# Shaping a nanobody against ribosomal protein uL23

The site on bacterial large ribosomal subunit protein uL23 mixes greasy side chains with charges of both signs, spread across helix, strand and loop. A binder has to cover nonpolar surface without stranding the polar groups beside it. All structures and binding effects described here come from computation, not from measurement.

Target sequence: MVAHDIIRRPIITEKSMDQVADRKYTFEVAKNANKIQIKKAVEEIFKVEVAKVTTINYSGKPKRQGVFVGKRADWKKAVVKLTESSKTIELFEA

Starting nanobody (VHH): QVQLQESGGGLVQAGGSLRLSCAASGNRSLLRFMGWYRQAPGKEREFVAAIDDDVITYYADSVKGRFTISRDNAKNTVYLQMNSLKPEDTAVYYCASFFKSYWGQGTQVTVSS

Computed backbone of the complex, before any changes:
């Protein structure tokens, strides 16, 4: 699995953006990725130093299609904290 | 690898509208989160708008309410509708993948008073 297959997208909410002041960044990640893989992927993509990775598994939400009830895919969230010496991740700045 | 091609720039009077397009090709995982940036003469490139693959949009404060970003996944194209244009919107506009690994060549937008 390559780094961009592990780190799928940033999760941008009021809460996650508040956490940027704490050097914490939140991503949707591949559900089968472990913390070591996530750390290496973030460091490779963003050229930063990761101190800690915290992951949270989520069940996909139910969806309906006529009389059949389906389920969206399960997904994993990662909160990545950078070391104090690391540069920050600039999610929007050029 | 990703290729990005902007189009739709031009000269317009203040209060006018333009629609920019960014045709994208290449690795789909690098195109999930796309954005527009702009650079005025003598200034640093700045964020304008971004859109994710769930069609959630993000805007710089200076363009909220006037600019709308959208995408057509079938055409693999991202759009920036610019309304109520002001002279201070004059810049070269760039399309970028969100991780900023890939940029287009830019399209000039000039807003005359």
């Amino acid at each position: 699995m390559v780094a961009h297959d592990i780190i799928r997208r940033p999760i941008i909410t009021e809460k996650s953006m508040d956490q940027v002041a704490d050097r914490k960044y939140t991503f949707e990640v591949a559900k089968n990725a472990n913390k070591i893989q996530i750390k290496k992927a973030v460091e490779e993509i963003f050229k930063v130093e990761v101190a800690k990775v915290t992951t949270i598994n989520y069940s996909g939400k139910p969806k309906r299609q006529g009389v059949f009830v389906g389920k969206r895919a399960d997904w994993k969230k990662a909160v990545v904290k950078l070391t104090e010496s690391s540069k920050t991740i600039e999610l929007f700045e050029a | 690898q990703v290729q990005l091609q902007e189009s739709g720039g031009g000269l317009v009077q203040a209060g006018g509208s333009l629609r920019l397009s960014c045709a994208a090709s290449g690795n789909r995982s690098l195109l999930r989160f796309m954005g527009w940036y702009r650079q005025a003469p003598g200034k640093e490139r700045e964020f304008v708008a971004a859109i994710d693959d769930d069609v959630i949009t993000y805007y710089a404060d200076s363009v909220k309410g006037r600019f709308t970003i959208s995408r057509d996944n079938a055409k693999n194209t991202v759009y920036l509708q610019m309304n109520s244009l002001k002279p201070e919107d004059t810049a070269v506009y760039y399309c970028a993948s969100f991780f900023k690994s890939y940029w287009g060549q830019g399209t000039q937008v000039t807003v005359s008073s």

Residues are numbered sequentially along each chain, not by an antibody scheme. Each trial mutates the best design so far, called the parent. The first parent is the starting nanobody, which has no reliable modelled position on the target.

## Trial 1: D to L at position 52

Should the binder carry D to L at position 52, its predicted affinity for the target falls. The mutation replaces a CDR2 carboxylate with a branched hydrocarbon. Neither version docks convincingly, so no contact explains the loss, and the parent stays.

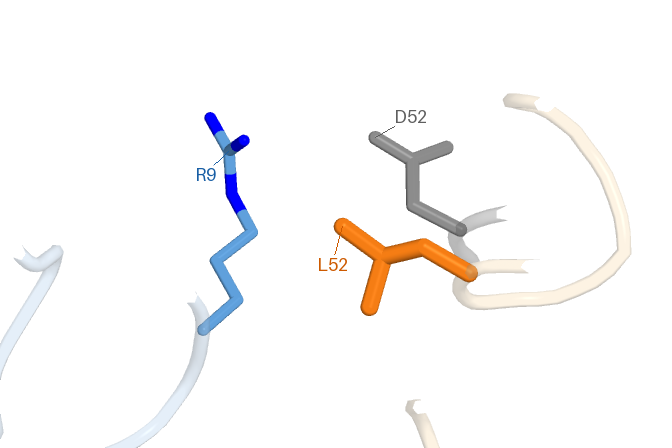
D to L at position 52 near target R9, with the old side chain in gray, the new one in orange and the target in blue. In every panel, a dashed line is a polar contact in that particular model; some don't hold up in repeat predictions, and the text doesn't count them.

## Trial 2: L to Y at position 30, F to W at position 98

Versus the parent, L to Y at position 30 with F to W at position 98 is predicted to bind about equally well. A defined pose does appear: binder Y30 in CDR1 rests on target H4, and binder W98 in CDR3 lies against target H4, I7 and R8. These contacts bring no clear gain, and neither mutation is kept.

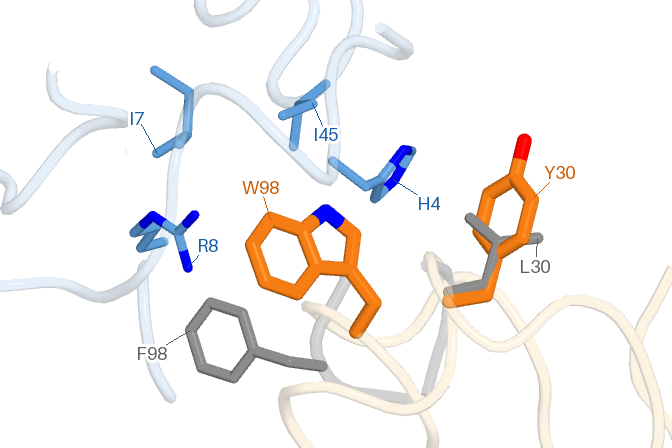
L to Y at position 30 and F to W at position 98, with target H4, I7, R8 and I45, the old binder overlaid on the new pose.

## Trial 3: F to Y at position 33

With F to Y at position 33, the modelled complex seems more loosely bound. This CDR1 mutation adds only a hydroxyl, which can be costly to bury. Without a dependable pose the cause stays uncertain, and F33 remains.

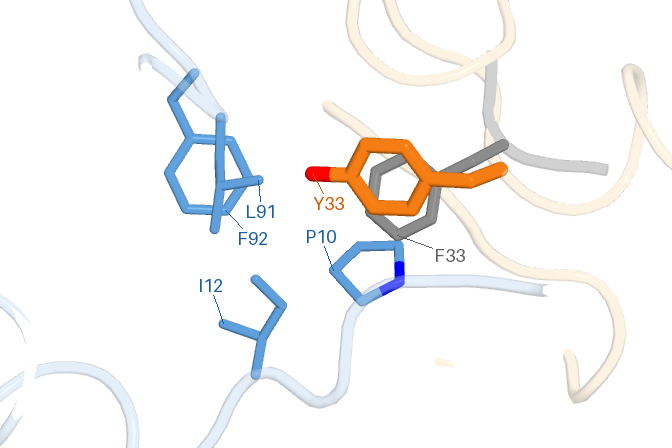
F to Y at position 33, with target P10, I12, L91 and F92.

## Trial 4: D to K at position 52, D to E at position 53

The predicted binding call for D to K at position 52 with D to E at position 53 is a loss. One CDR2 charge is reversed and its neighbor lengthened. The binder still finds no settled placement, neither mutation can be singled out, and both are dropped.

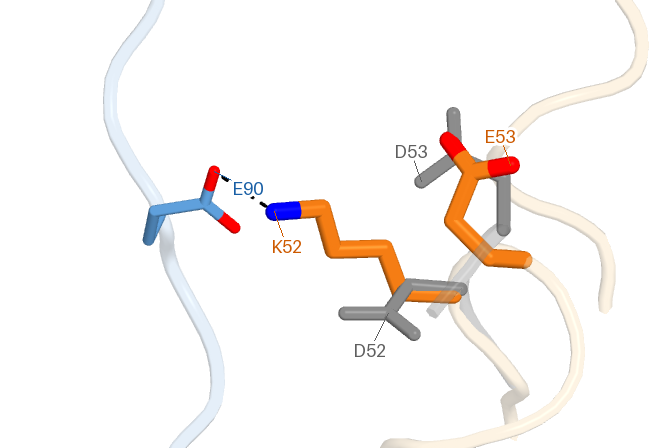
D to K at position 52 and D to E at position 53, with target E90, the old binder overlaid on the new pose.

## Trial 5: F to R at position 99

For F to R at position 99, the computed effect on binding is unfavorable. A flat, nonpolar CDR3 ring gives way to a flexible cation. The pose remains unresolved, so contacts offer no explanation, and the parent keeps its ring.

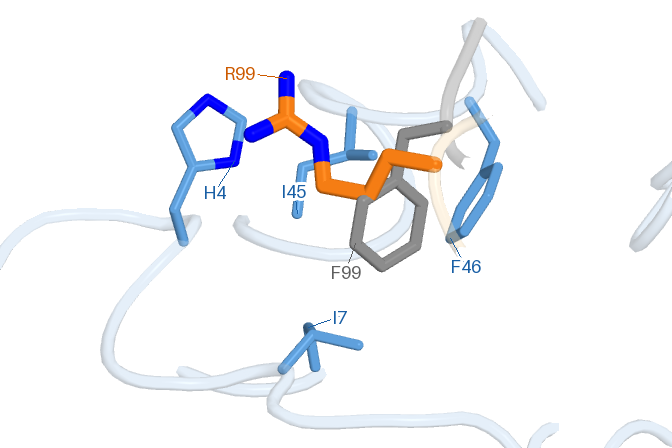
F to R at position 99, with target H4, I7, I45 and F46.

## Trial 6: F to R at position 33

F to R at position 33 is expected to weaken binding. Again there is no trustworthy pose to inspect. Both Y and R add polarity here and both fare worse, which suggests a nonpolar role for binder F33. It stays.

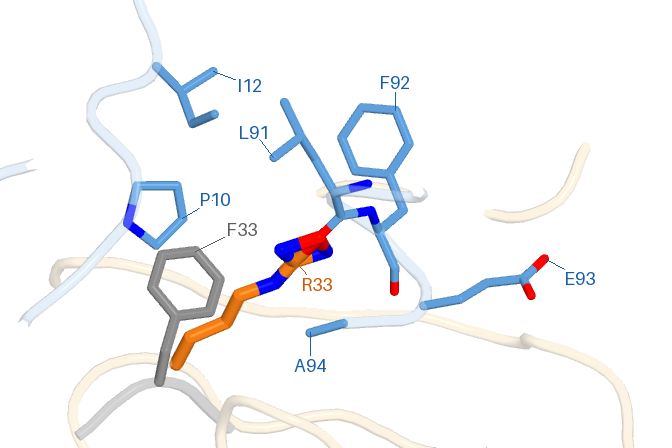
F to R at position 33, with target P10, I12, L91, F92, E93 and A94.

## Trial 7: F to W at position 98, K to I at position 100

Should the binder carry F to W at position 98 and K to I at position 100, its computed affinity drops. CDR3 becomes bulkier and loses a charge, without docking reliably. W98 was tolerated in trial 2, so suspicion falls on losing binder K100, although that mutation is not tested alone. Both are discarded.

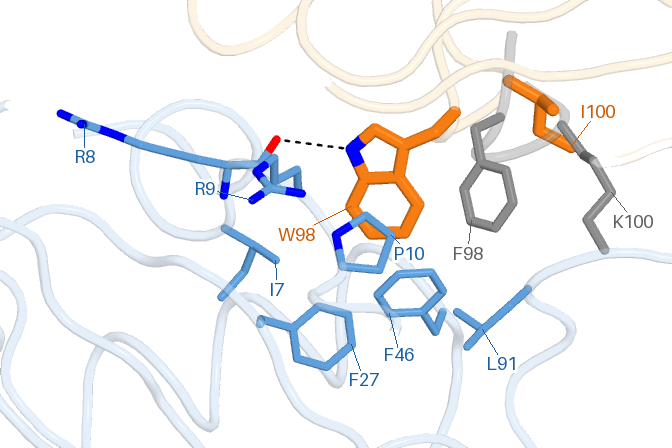
F to W at position 98 and K to I at position 100, with target I7, R8, R9, P10, F27, F46 and L91.

## Trial 8: Y to W at position 58, F to L at position 98

Compared with the parent, Y to W at position 58 with F to L at position 98 binds about as well in the model. CDR2 gains a larger ring while CDR3 loses one. With both designs poorly placed, the tie says little about either position, and the parent is unchanged.

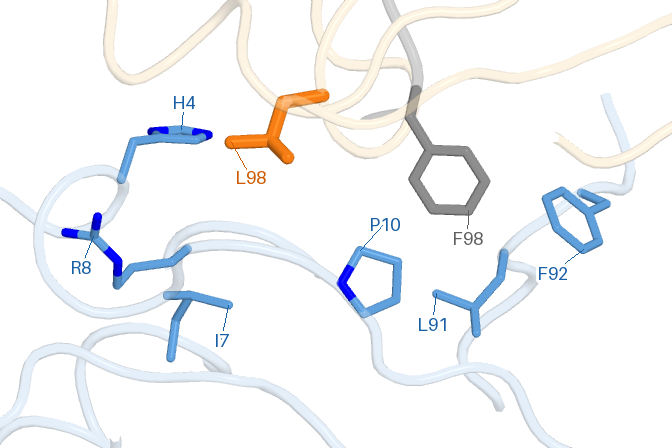
F to L at position 98, with target H4, I7, R8, P10, L91 and F92.

## Trial 9: I to Q at position 56, F to Y at position 98

With I to Q at position 56 and F to Y at position 98, the predicted complex seems more tightly bound. The binder now has a defined pose. Its Y98 lies against target H4 and I45 and hydrogen bonds to the backbone of target I7, while its Q56 in CDR2 makes no lasting contact.

Tyrosine plausibly suits a patch offering both side-chain surface and exposed backbone, but the two mutations are not separated. Both enter the new parent.

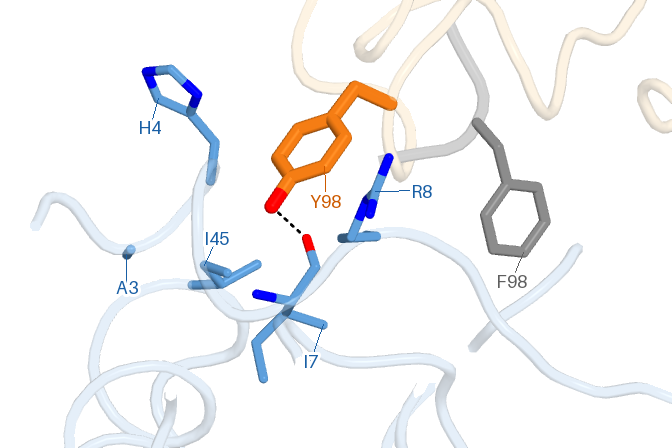
F to Y at position 98, with target A3, H4, I7, R8 and I45, the old binder overlaid on the new pose.

## Trial 10: D to T at position 52, S to K at position 101

The computed call for D to T at position 52 with S to K at position 101 is a large gain. Binder D52 only grazes target R9, whereas T52 sits against it. In CDR3, S101 has no persistent partner, but K101 lies along target I45 and hydrogen bonds to its backbone. Binder Y58 also gains a hydrogen bond to the backbone of target I12.

Lysine's long chain and terminal amine may supply reach that serine lacks. Threonine may fit where the larger L and K did not, though those were tried on an earlier parent. The credit is shared, and both mutations carry forward.

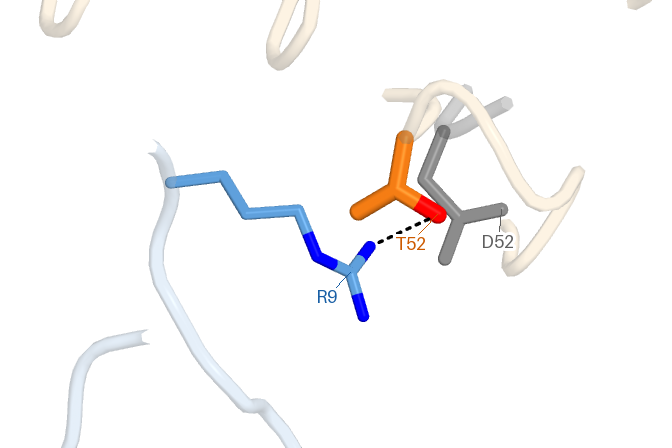
D to T at position 52, with target R9.

## Trial 11: F to V at position 33, F to Y at position 99

The modelled effect of F to V at position 33 with F to Y at position 99 is strongly unfavorable. In the parent, binder F33 covers target P10, I12 and F92, while binder F99 touches target I7, R9, P10, F27, F46 and L91. Altering both rings leaves no reliable pose. This trial alone cannot say which mutation is responsible, and the pair is rejected.

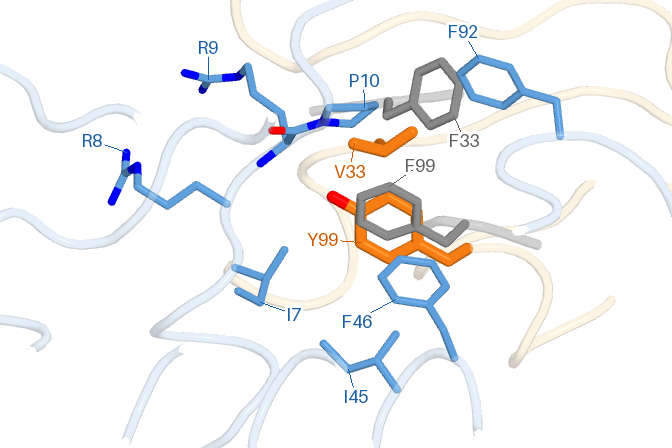
F to V at position 33 and F to Y at position 99, with target I7, R8, R9, P10, I45, F46 and F92.

## Trial 12: F to Y at position 33

F to Y at position 33, now on a docked parent, is expected to weaken binding. Binder Y33 keeps target P10 and hydrogen bonds to the backbone of target L91, but gives up target I12 and F92. Binder R32 loses its salt bridge to target E28, and binder F47 and A50 come away from target E93 and F92, respectively.

Accommodating the hydroxyl appears to cost more packing than its hydrogen bond repays. F33 stays.

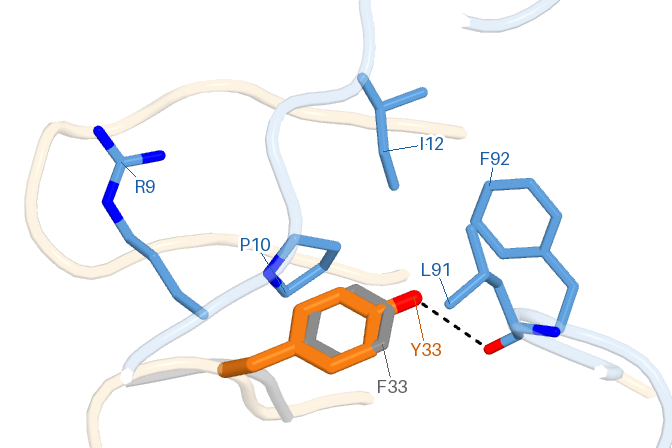
F to Y at position 33, with target R9, P10, I12, L91 and F92.

## Trial 13: F to Y at position 99

Should the binder carry F to Y at position 99 alone, its predicted affinity rises. The ring keeps target P10, F46 and L91, leaves I7, R9 and F27, and picks up I45. Binder S29 now touches target H4, binder R32 hydrogen bonds to the H4 backbone, and binder F33 reaches target L91.

The binder gives up the R32 salt bridge to target E28 and the backbone hydrogen bonds made by its Y58 and Y98. The gain may therefore reflect better overall seating, since the new hydroxyl has no evident partner. Y99 joins the parent, and its success points to V33 as the problem in trial 11.

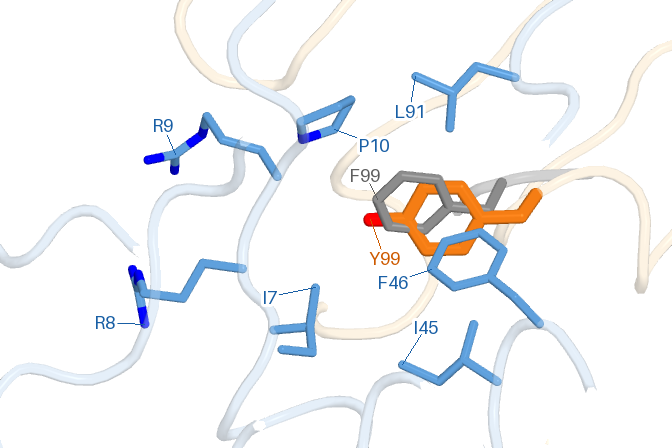
F to Y at position 99, with target I7, R8, R9, P10, I45, F46 and L91.

## Trial 14: D to P at position 54, Y to L at position 98

Versus the parent, D to P at position 54 with Y to L at position 98 is predicted to bind far worse. In CDR2, P54 still touches target R9 but cannot form the salt bridge that D54 makes. Binder L98 abandons target H4 and I45 for F92, suggesting a shifted pose. Binder R32 loses its hydrogen bond to target H4, and binder F47 loses target E93.

New contacts from binder T52 to target R9, and from binder Q56 to target R9 and I12, do not compensate. Either mutation could be responsible, and neither is kept.

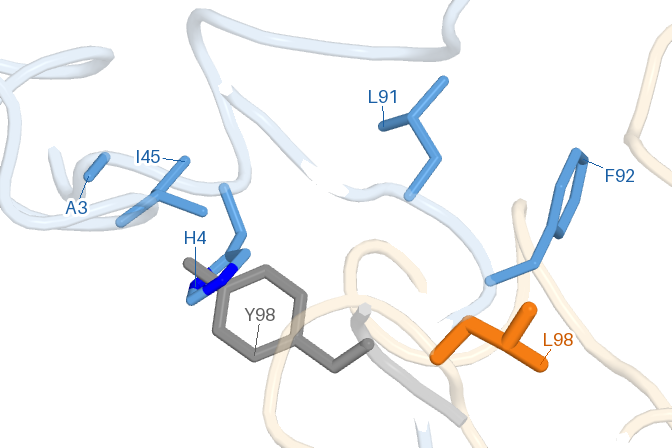
Y to L at position 98, with target A3, H4, I45, L91 and F92.

## Trial 15: L to D at position 30, Y to K at position 58

With L to D at position 30 and Y to K at position 58, the modelled complex seems much more loosely bound. In the parent, binder L30 leans on target H4 and binder Y58 on target I12 and F92. The mutant no longer docks reliably, perhaps because charged groups prefer water to these packing roles. Their separate effects are unknown, and the parent stands.

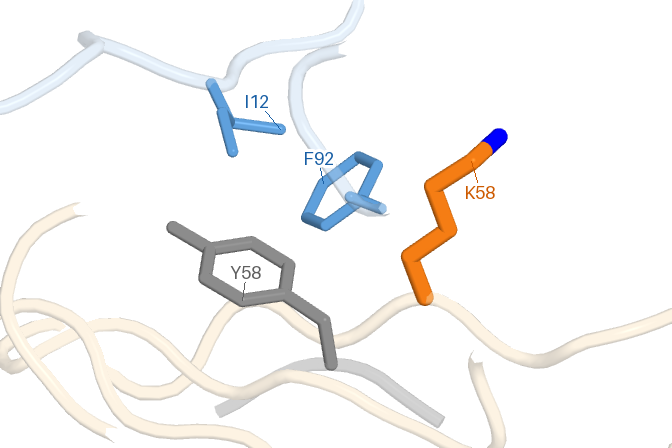
Y to K at position 58, with target I12 and F92.

## Trial 16: Y to D at position 99

The predicted call for Y to D at position 99 is a heavy loss. Binder Y99 sits among target P10, I45, F46 and L91, and with aspartate the defined pose disappears. A short carboxylate would neither fill nor suit this nonpolar patch. Together with arginine's result in trial 5, this argues against charge of either sign, and Y99 stays.

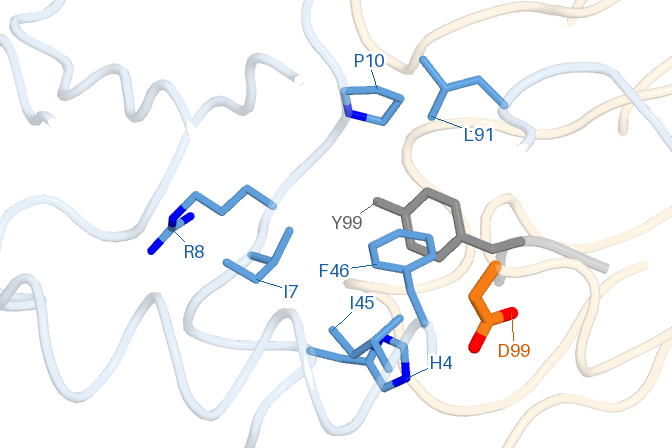
Y to D at position 99, with target H4, I7, R8, P10, I45, F46 and L91.

## Trial 17: F to I at position 33

For F to I at position 33, the computed effect on binding is sharply unfavorable. Binder F33 spans target P10, L91 and F92, whereas I33 leaves the complex without a settled pose. Hydrophobicity alone seems insufficient: isoleucine, like valine, lacks the ring's reach and flat face. F33 is retained.

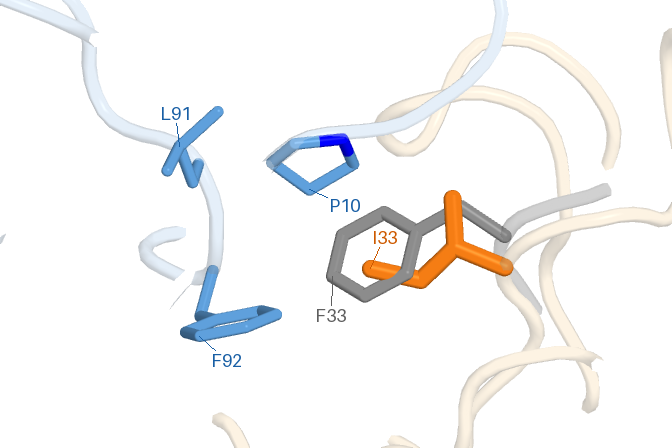
F to I at position 33, with target P10, L91 and F92.

## Trial 18: Y to H at position 58

Y to H at position 58 is expected to improve binding. The smaller ring keeps target F92 and releases target I12. Binder Q56 now hydrogen bonds to the backbone of target P10 and I12, and binder T52 settles on P10. Histidine may leave room for CDR2 to approach that backbone while preserving an aromatic contact. H58 enters the parent.

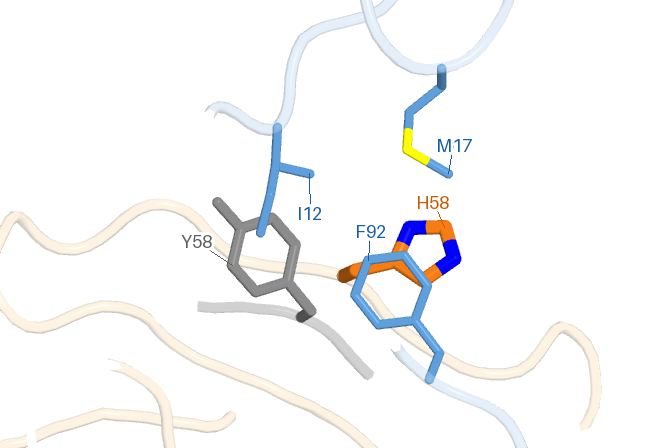
Y to H at position 58, with target I12, M17 and F92.

## Trial 19: S to R at position 29, F to W at position 33

Should the binder carry S to R at position 29 and F to W at position 33, its predicted affinity falls steeply. In CDR1, R29 keeps the contact with target H4 and adds a salt bridge to target D5. Binder W33 holds target P10 and L91 but loses F92.

Binder framework residue Y37 also loses its packing on target F92, and its backbone hydrogen bond moves from F92 to L91. Binder K100 stops packing on target E93. The larger ring may displace the target's C-terminal tail, although its effect is not isolated. Neither mutation is kept.

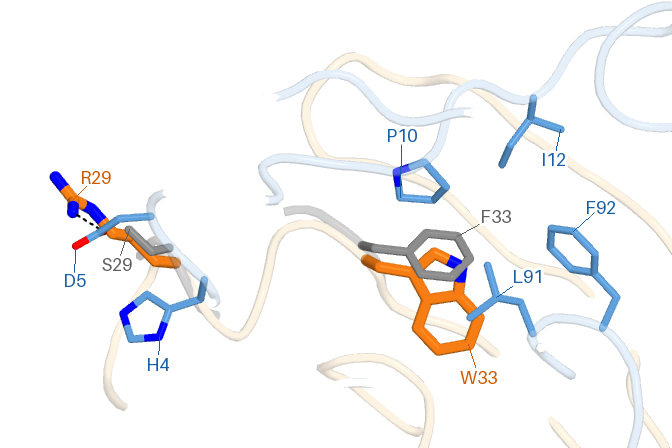
S to R at position 29 and F to W at position 33, with target H4, D5, P10, I12, L91 and F92.

## The resulting design

The best design comes from trial 18 and carries the mutations to T52, Q56, H58, Y98, Y99 and K101. It has a confidently modelled interface and is predicted to bind far better than the starting nanobody.

Final sequence: QVQLQESGGGLVQAGGSLRLSCAASGNRSLLRFMGWYRQAPGKEREFVAAITDDVQTHYADSVKGRFTISRDNAKNTVYLQMNSLKPEDTAVYYCASYYKKYWGQGTQVTVSS

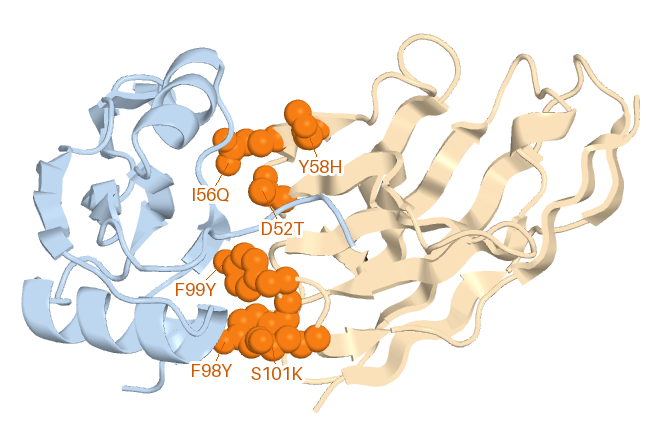
The whole final complex, with the target in pale blue, the binder in pale orange and side chains that differ from the start as orange spheres.

## What this target wants from a binder

The predictions favor aromatic rings over the target's nonpolar center. Binder F33, on target P10, L91 and F92, appears especially particular: every design that replaces it fares worse. Binder position 99 favors Y over F against target P10, I45, F46 and L91. Target F92 is also surrounded by binder Y37, F47, A50 and H58, so the framework shares the load, and position 58 prefers the compact H to Y.

Around that center, the favored design uses polar side chains that reach target backbone: binder Q56 to P10 and I12, R32 to H4, K100 to E90 and E93, and K101 to I45. Binder Y98 covers target H4 and I45, the small T52 rests on target P10, and binder D53 and D54 pair with target R9. Support for these is less direct, since none is varied alone in a docked design. Binder R32 near target R8 and R9, and binder D54 near target E28, remain untested like-charge pairings.

The predictions argue against charge at binder positions 33 and 99, against resizing the ring at 33, and against accepting a new hydrogen bond or salt bridge at the expense of packing around target F92.